Mutations in a helical minibinder against a Death-on-curing protein

The site on this Death-on-curing protein from Pseudonocardiaceae posed a problem of mixed chemistry. Its largely helical surface placed aromatic and aliphatic side chains close to arginines and aspartates, so a binder had to cover nonpolar patches while accommodating nearby charges. All structures were modelled, and every effect on binding was a computational judgement of the predicted interface, not a measurement.

Target sequence: MTQYLELDDLLYLISAALRQEPKSIVRDWGALESALHRPRSTVFGVDAYVTLDEKAASLLHALARNHPLLDGNKRLAWLAARMFYVYNDHDLRASDARTADTLVREVAEGKHDADRLAEVLRFWVVELQ

Starting binder, 73 residues: MTEEEKEQVEIIFEKIADAILEGKVKTPEEVRKLHRKLAPGYSPKVQKRALIMALGKLVIVNFEKEGILEALS

Predicted starting complex, target first:
Amino acid sequence: MTQYLELDDLLYLISAALRQEPKSIVRDWGALESALHRPRSTVFGVDAYVTLDEKAASLLHALARNHPLLDGNKRLAWLAARMFYVYNDHDLRASDARTADTLVREVAEGKHDADRLAEVLRFWVVELQ
Amino acid sequence: MTEEEKEQVEIIFEKIADAILEGKVKTPEEVRKLHRKLAPGYSPKVQKRALIMALGKLVIVNFEKEGILEALS
């Protein structure tokens, strides 16, 4: 059964990783909430994102594209996706920091839809014991 | 969540977070193993919240070590 992030998890990442108070850095709370809930979205009662990779990609994509924060959206997008994988007995292990930056930048620039992003993430995902 | 439940979560979480910061716990599997040792006796809600927070702490610590934070600036 898929474990999903809650708002408190995103707020924790903002506070602890980005070193910012949420009230000071969140530009659009609706955009933040929308991104948070994307992985569990349904269309006609059917999951819009079926696989773990599709769900993680939808979260990363939405955070990078919706611009919920004044700054740090790329970092939040990566951290949230990694946290989502770890909750679900996987881990997101990029080959290196520069490659991760290129991917997230391209997503923010609109160069990957969520389905394509899921295919790319799959190459970096490891299943945990 | 009641104040008592939050305090119980902190008891479990702080022990795991300390182990992460000391370098004794480095992987999600090790977090789950330590959580299984510490969490019995608490409600399912408390156990789950403590695990989620501990995994989040690990993700943040590893993120800082890997240099990805600087790359995504």
């Amino acid at each position: 059964m898929t474990q999903y992030l809650e708002l408190d998890d995103l707020l924790y990442l903002i506070s602890a990783a980005l070193r910012q108070e949420p009230k000071s850095i969140v530009r659009d709370w609706g955009a933040l909430e929308s991104a948070l809930h994307r992985p569990r979205s349904t269309v006609f009662g059917v999951d819009a994102y079926v696989t773990l990779d599709e769900k993680a990609a939808s979260l990363l994509h939405a955070l990078a594209r919706n611009h919920p924060l004044l700054d740090g959206n790329k970092r939040l997008a990566w951290l949230a996706a990694r946290m989502f994988y770890v909750y679900n007995d996987h881990d997101l292990r990029a080959s290196d920091a520069r490659t991760a930056d290129t991917l997230v930048r391209e997503v923010a620039e609109g160069k990957h839809d969520a389905d394509r992003l899921a295919e790319v993430l799959r190459f970096w995902v490891v299943e945990l014991q | 969540m009641t104040e008592e439940e939050k305090e119980q979560v902190e008891i479990i979480f702080e022990k795991i977070a300390d182990a992460i910061l000391e370098g004794k716990v480095k992987t999600p599997e090790e977090v789950r193993k330590l959580h299984r040792k510490l969490a019995p006796g608490y409600s399912p809600k408390v156990q789950k919240r403590a695990l989620i927070m501990a995994l989040g702490k690990l993700v943040i610590v590893n993120f800082e070590k890997e240099g990805i934070l600087e790359a995504l600036s």

All mutations were in the binder. Each variant was made from, and compared with, the best design up to that point, called the parent.

The P28A/I60V variant was predicted to bind less avidly than the parent. In binder helix 2, Pro28 had rested against target Val86 and Leu128, which alanine only grazed. In helix 3, Val60 kept target Tyr12, Ala16 and Ala17 but lost Leu13. Either truncation could have cost nonpolar contact, and the pair was discarded.

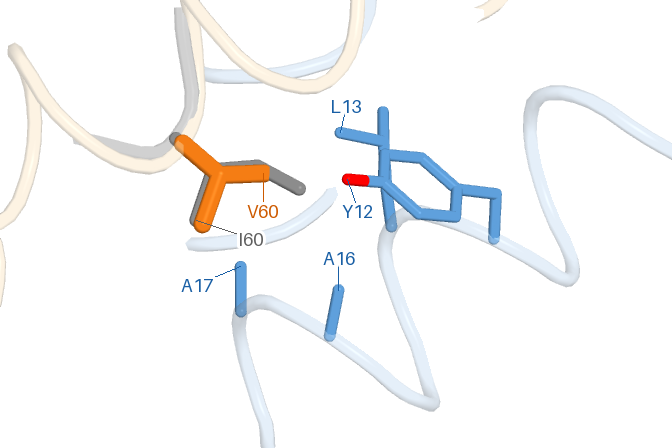
I60V beside target Tyr12, Leu13, Ala16 and Ala17, with the old side chain gray, the new one orange and target residues blue. Only one of the repeated predictions is pictured each time, with dashes for its possible hydrogen bonds; a bond that most other predictions lack is treated as absent in the text.

The binder bearing I68T and S73A was expected to adhere less well than the parent. Thr68, in helix 4, still met target Trp78 and Ala97, while terminal residue 73 remained marginal. The contacts changed little, although a hydroxyl may have suited this nonpolar patch poorly. Neither mutation was kept.

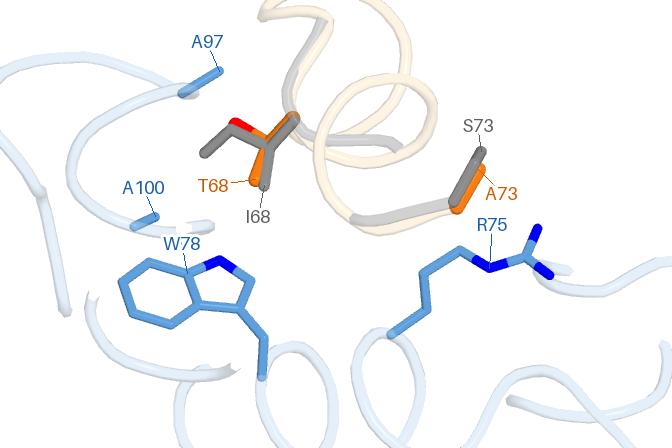
I68T and S73A with target Arg75, Trp78, Ala97 and Ala100.

Introducing I52L and F63L gave a far tighter predicted binder. Both lay in helix 3. Leu52 retained target Tyr87 and added Gln3, while Leu63 kept the phenylalanine's contacts with target Trp78 and Leu79 and added Arg82. Binder Leu69 also reached target Leu79. The leucines may have fitted the surface more closely, though their contributions could not be separated. This variant became the parent.

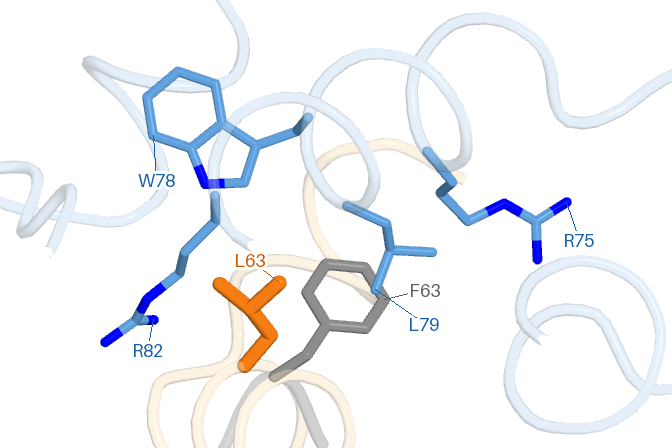
F63L with target Arg75, Trp78, Leu79 and Arg82.

In predicted binding, R49N with E66Q was a large step backward. Binder Arg49 and Glu66, toward opposite ends of helix 3, had formed salt bridges with target Asp9 and Arg82, respectively. Asn49 made no lasting contact, and Gln66 offered Arg82 only a hydrogen bond. Lost charge pairing was a plausible cause, and the parent was retained.

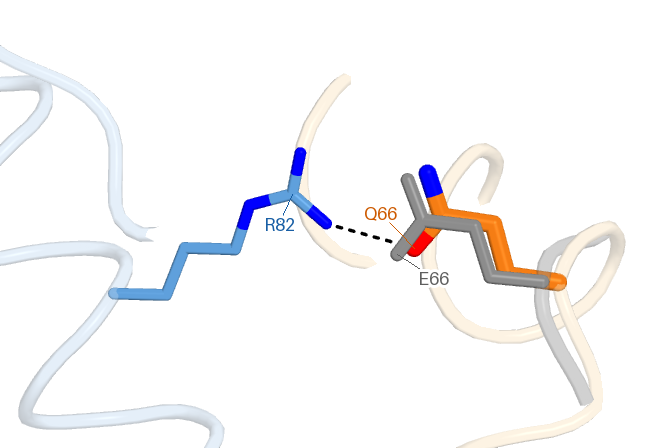
E66Q with target Arg82.

I60H greatly weakened predicted binding and was dropped. Binder Ile60 had spanned target Tyr12, Leu13, Ala16 and Ala17, whereas histidine met only Ala17. A flat, polar ring was apparently a poor substitute for a branched hydrocarbon on this nonpolar patch.

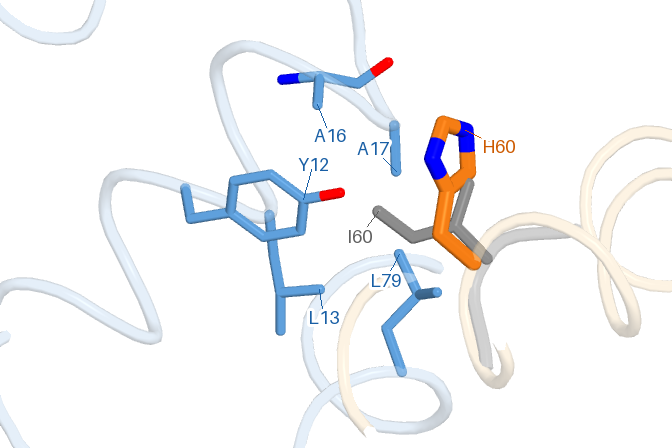
I60H with target Tyr12, Leu13, Ala16, Ala17 and Leu79.

The A71V variant was predicted to bind far less avidly than the parent. In helix 4, valine kept the alanine's contact with target Ala97 and added Asp101, but binder Ile68 lost target Trp78 and binder Leu72 lost target Lys74. The extra bulk probably shifted the helix, and alanine was retained.

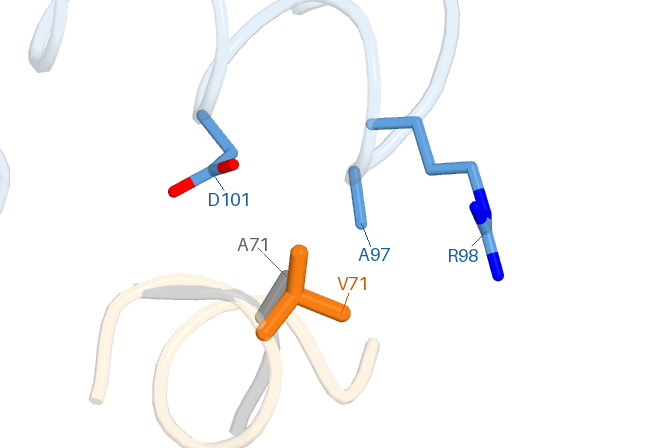
A71V with target Ala97, Arg98 and Asp101.

The binder bearing L52V was expected to adhere better than the parent. Valine stayed against target Tyr87 and gave up Gln3, while binder Met53 gained target Tyr12 and binder Arg32 lost its hydrogen bond to the target Val86 backbone. A shorter side chain may have let helix 3 settle differently, though the contacts offered no clear explanation. This variant became the parent.

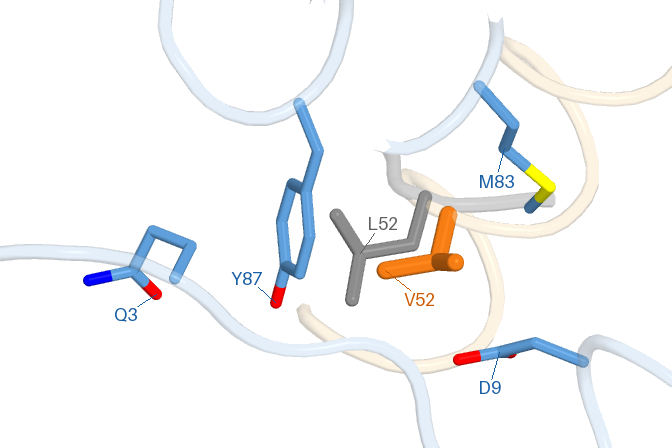
L52V with target Gln3, Asp9, Met83 and Tyr87.

G56V yielded a binder predicted to be about as tight as the parent. Glycine, in helix 3, had scarcely reached target Tyr12 and Met83; valine engaged both, along with Leu13. However, binder Arg32 and Arg49 lost their salt bridges to target Asp89 and Asp9, perhaps offsetting the added packing. Glycine was kept.

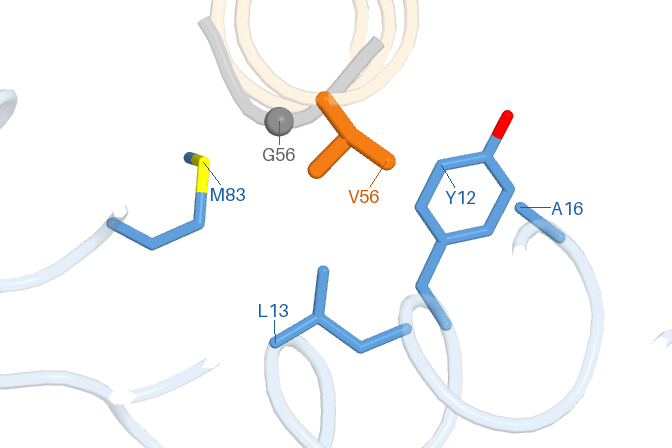
G56V with target Tyr12, Leu13, Ala16 and Met83.

Together, E29I and N62E were neither a predicted gain nor a loss, and were not adopted. Binder Glu29 had touched target Leu128 and hydrogen-bonded to the Gln129 backbone, whereas isoleucine simply leaned on Gln129. Glu62, like the asparagine, only brushed target Arg82, forming no salt bridge. Both positions seemed peripheral.

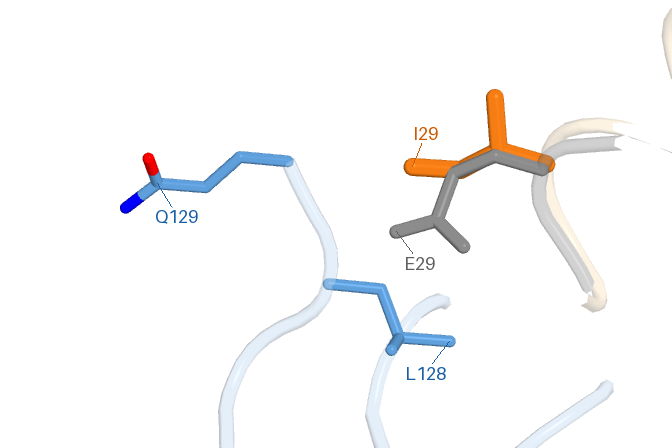
E29I with target Leu128 and Gln129.

E29D with L69K weakened predicted binding, and the parent stood. Asp29 touched only target Gln129, without the hydrogen bond. In helix 4, Leu69 had lain against target Arg75 and Leu79, but lysine turned to Ala17 and hydrogen-bonded to its backbone. Since position 29 had just tolerated a change, placing a cation near Arg75 was the likelier, though unproven, cause.

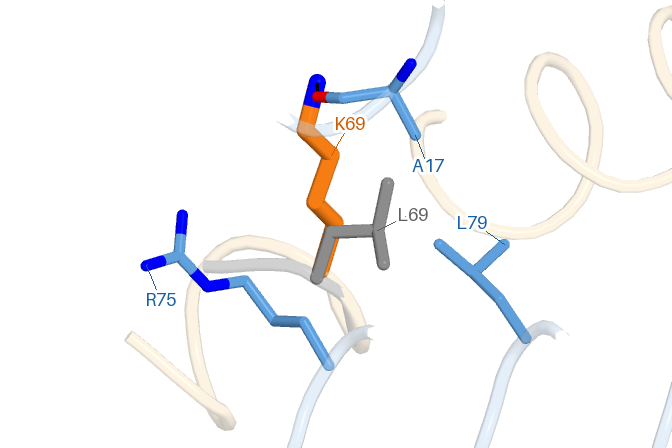
L69K with target Ala17, Arg75 and Leu79.

The K48P variant was predicted to bind less avidly than the parent and was set aside. Binder Lys48 had only skimmed target Tyr87, and proline made no persistent contact. So small a change did not explain the result; proline, which lacks a backbone amide hydrogen, may have disturbed helix 3.

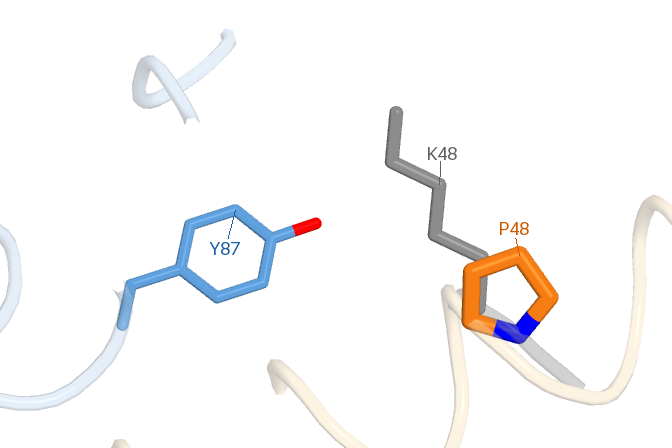
K48P with target Tyr87.

The binder bearing R49K and L72Y was expected to adhere less well than the parent. Lys49 lost the salt bridge to target Asp9 and hardly reached Asp8. Leu72, in helix 4, had nestled among target Lys74, Arg75, Trp78, Asp101 and Val104, whereas tyrosine merely grazed Arg75. The ring was perhaps too large for that pocket, though either mutation could have contributed. Neither was retained.

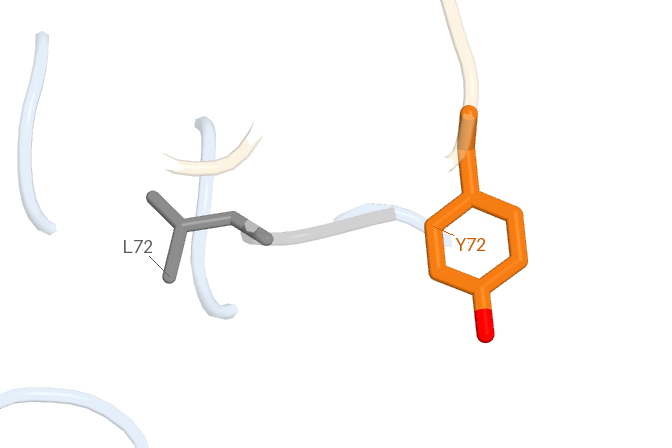
L72Y, with the old binder superimposed on the new pose and no target residue near enough to draw.

Combining K57R and L72Q gave a looser predicted binder, which was discarded. In helix 3, Arg57 stayed at the fringe of target Tyr12, as lysine had, and also brushed Ala16. Gln72 held none of the leucine's contacts. The vacated pocket was the more plausible cause, presumably because a polar amide gained little from burial there.

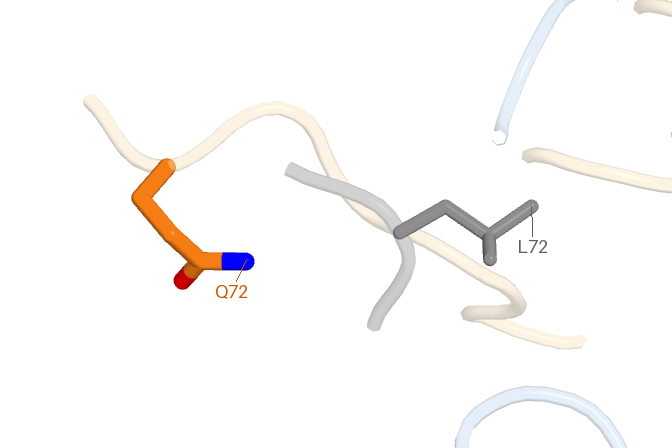
L72Q, with the old binder overlaid on the new pose and no target residue within drawing distance.

In predicted binding, G56A was level with the parent and was not carried forward. Alanine made fuller contact with target Tyr12 and Met83, and binder Leu55 and Val59 also reached Met83, but binder Ile60 lost target Tyr12. As with valine, filling this space brought no evident net benefit.

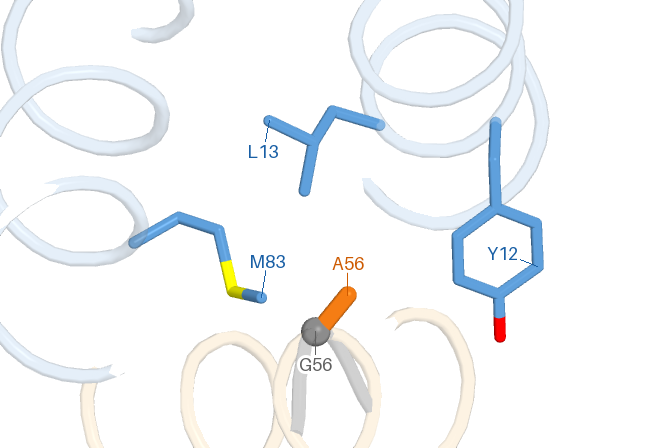
G56A with target Tyr12, Leu13 and Met83.

G56V with I68L left predicted binding essentially unchanged, and the parent remained. Val56 again met target Tyr12, Leu13 and Met83, and the salt bridges of binder Arg32 and Arg49 again disappeared. Leu68 preserved the isoleucine's contacts with target Trp78 and Ala97. Because G56V alone had been neutral, the two isomers appeared interchangeable at position 68.

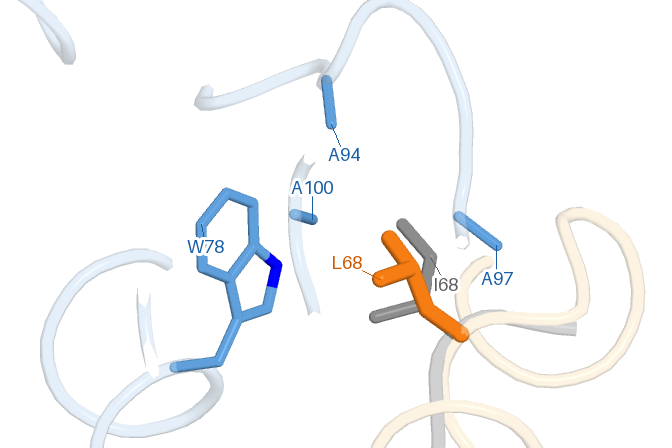
I68L with target Trp78, Ala94, Ala97 and Ala100.

The E64L variant was predicted to bind about as well as the parent and was not kept. Binder Glu64, in helix 3, had paired with target Arg19 in the starting design but was only in fleeting reach of it in the parent. Leucine found no partner, so little was apparently lost.

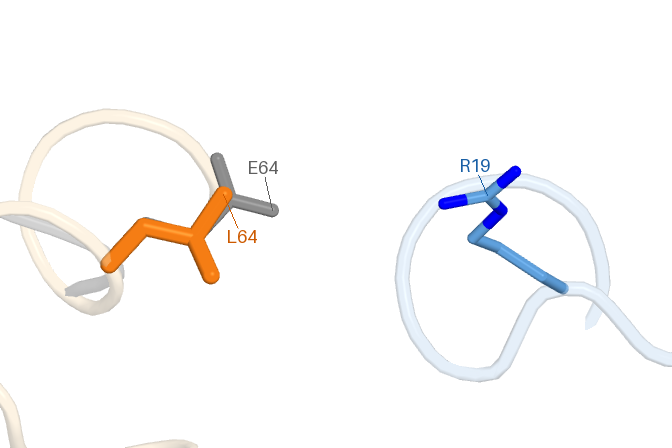
E64L with target Arg19.

The binder bearing I60E and A71E was expected to adhere far less well than the parent and was rejected. The complex could not be modelled reliably, so the new contacts were unknown. Binder Ile60 had covered the target patch around Leu13, and binder Ala71 had sat against target Ala97. Burying a carboxylate at either nonpolar spot would probably have been costly.

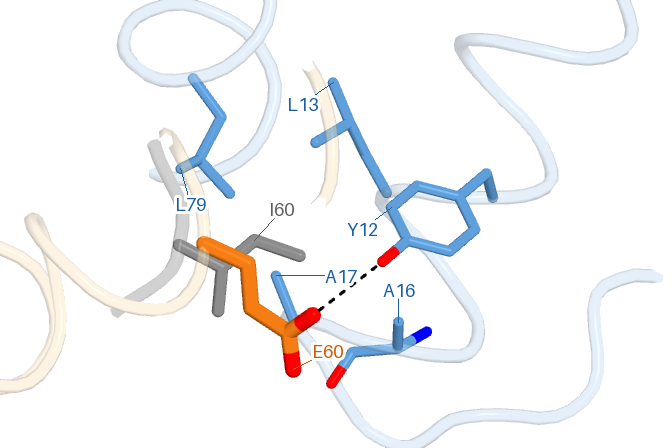
I60E with target Tyr12, Leu13, Ala16, Ala17 and Leu79.

V59Q produced a far looser predicted binder and was not adopted. In helix 3, valine had lain against target Arg82 and Val86. Glutamine kept Arg82, lost Val86, and touched Met83, hydrogen-bonding to its backbone. Binder Glu29, Arg32 and Leu69 also lost contacts, suggesting that a longer, polar side chain unsettled the wider interface.

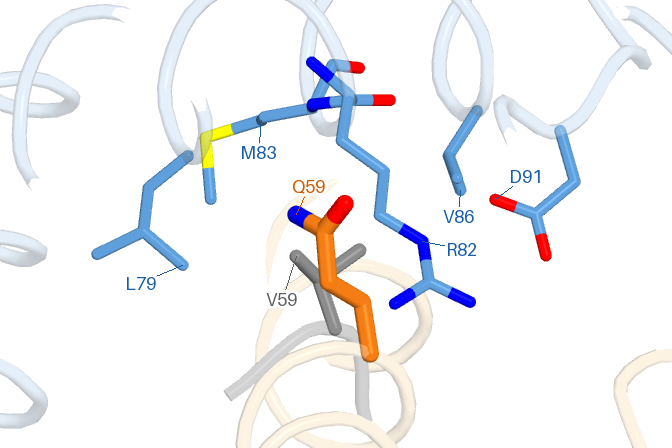
V59Q with target Leu79, Arg82, Met83, Val86 and Asp91.

The best design was therefore the L52V variant, which differed from the start by I52V and F63L. It had a confidently modelled interface and was predicted to bind far better than the starting binder.

Final binder: MTEEEKEQVEIIFEKIADAILEGKVKTPEEVRKLHRKLAPGYSPKVQKRALVMALGKLVIVNLEKEGILEALS

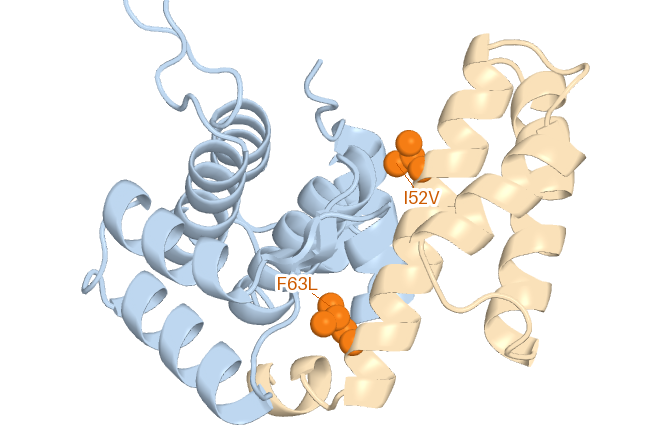
The final complex, with the target pale blue, the binder pale orange and side chains differing from the start as orange spheres.

The predictions favored a binder that covered this site with closely fitting aliphatic side chains. On helix 3, these were Val52 and Leu55 against target Tyr87, Val59 against target Arg82 and Val86, Ile60 on the target patch from Tyr12 to Ala17, and Leu63 against target Trp78 and Leu79. On helix 4, they were isoleucine or leucine at position 68, Leu69 beside target Arg75, a small Ala71 facing target Ala97, and Leu72 in the pocket by target Trp78 and Val104.

Around this core, binder Arg32, Arg49 and Glu66 paired with target Asp89, Asp9 and Arg82, respectively, although the first two bridges could be traded for packing without predicted loss. Binder positions 29, 56, 62 and 64 tolerated change. The predictions disfavored polar residues at positions 59 and 60, added bulk at 71, proline at 48, and neutralizing 49 and 66 together. On the weaker evidence of paired mutations, they also argued against polar residues at 68 and 69 and against tyrosine or glutamine at 72.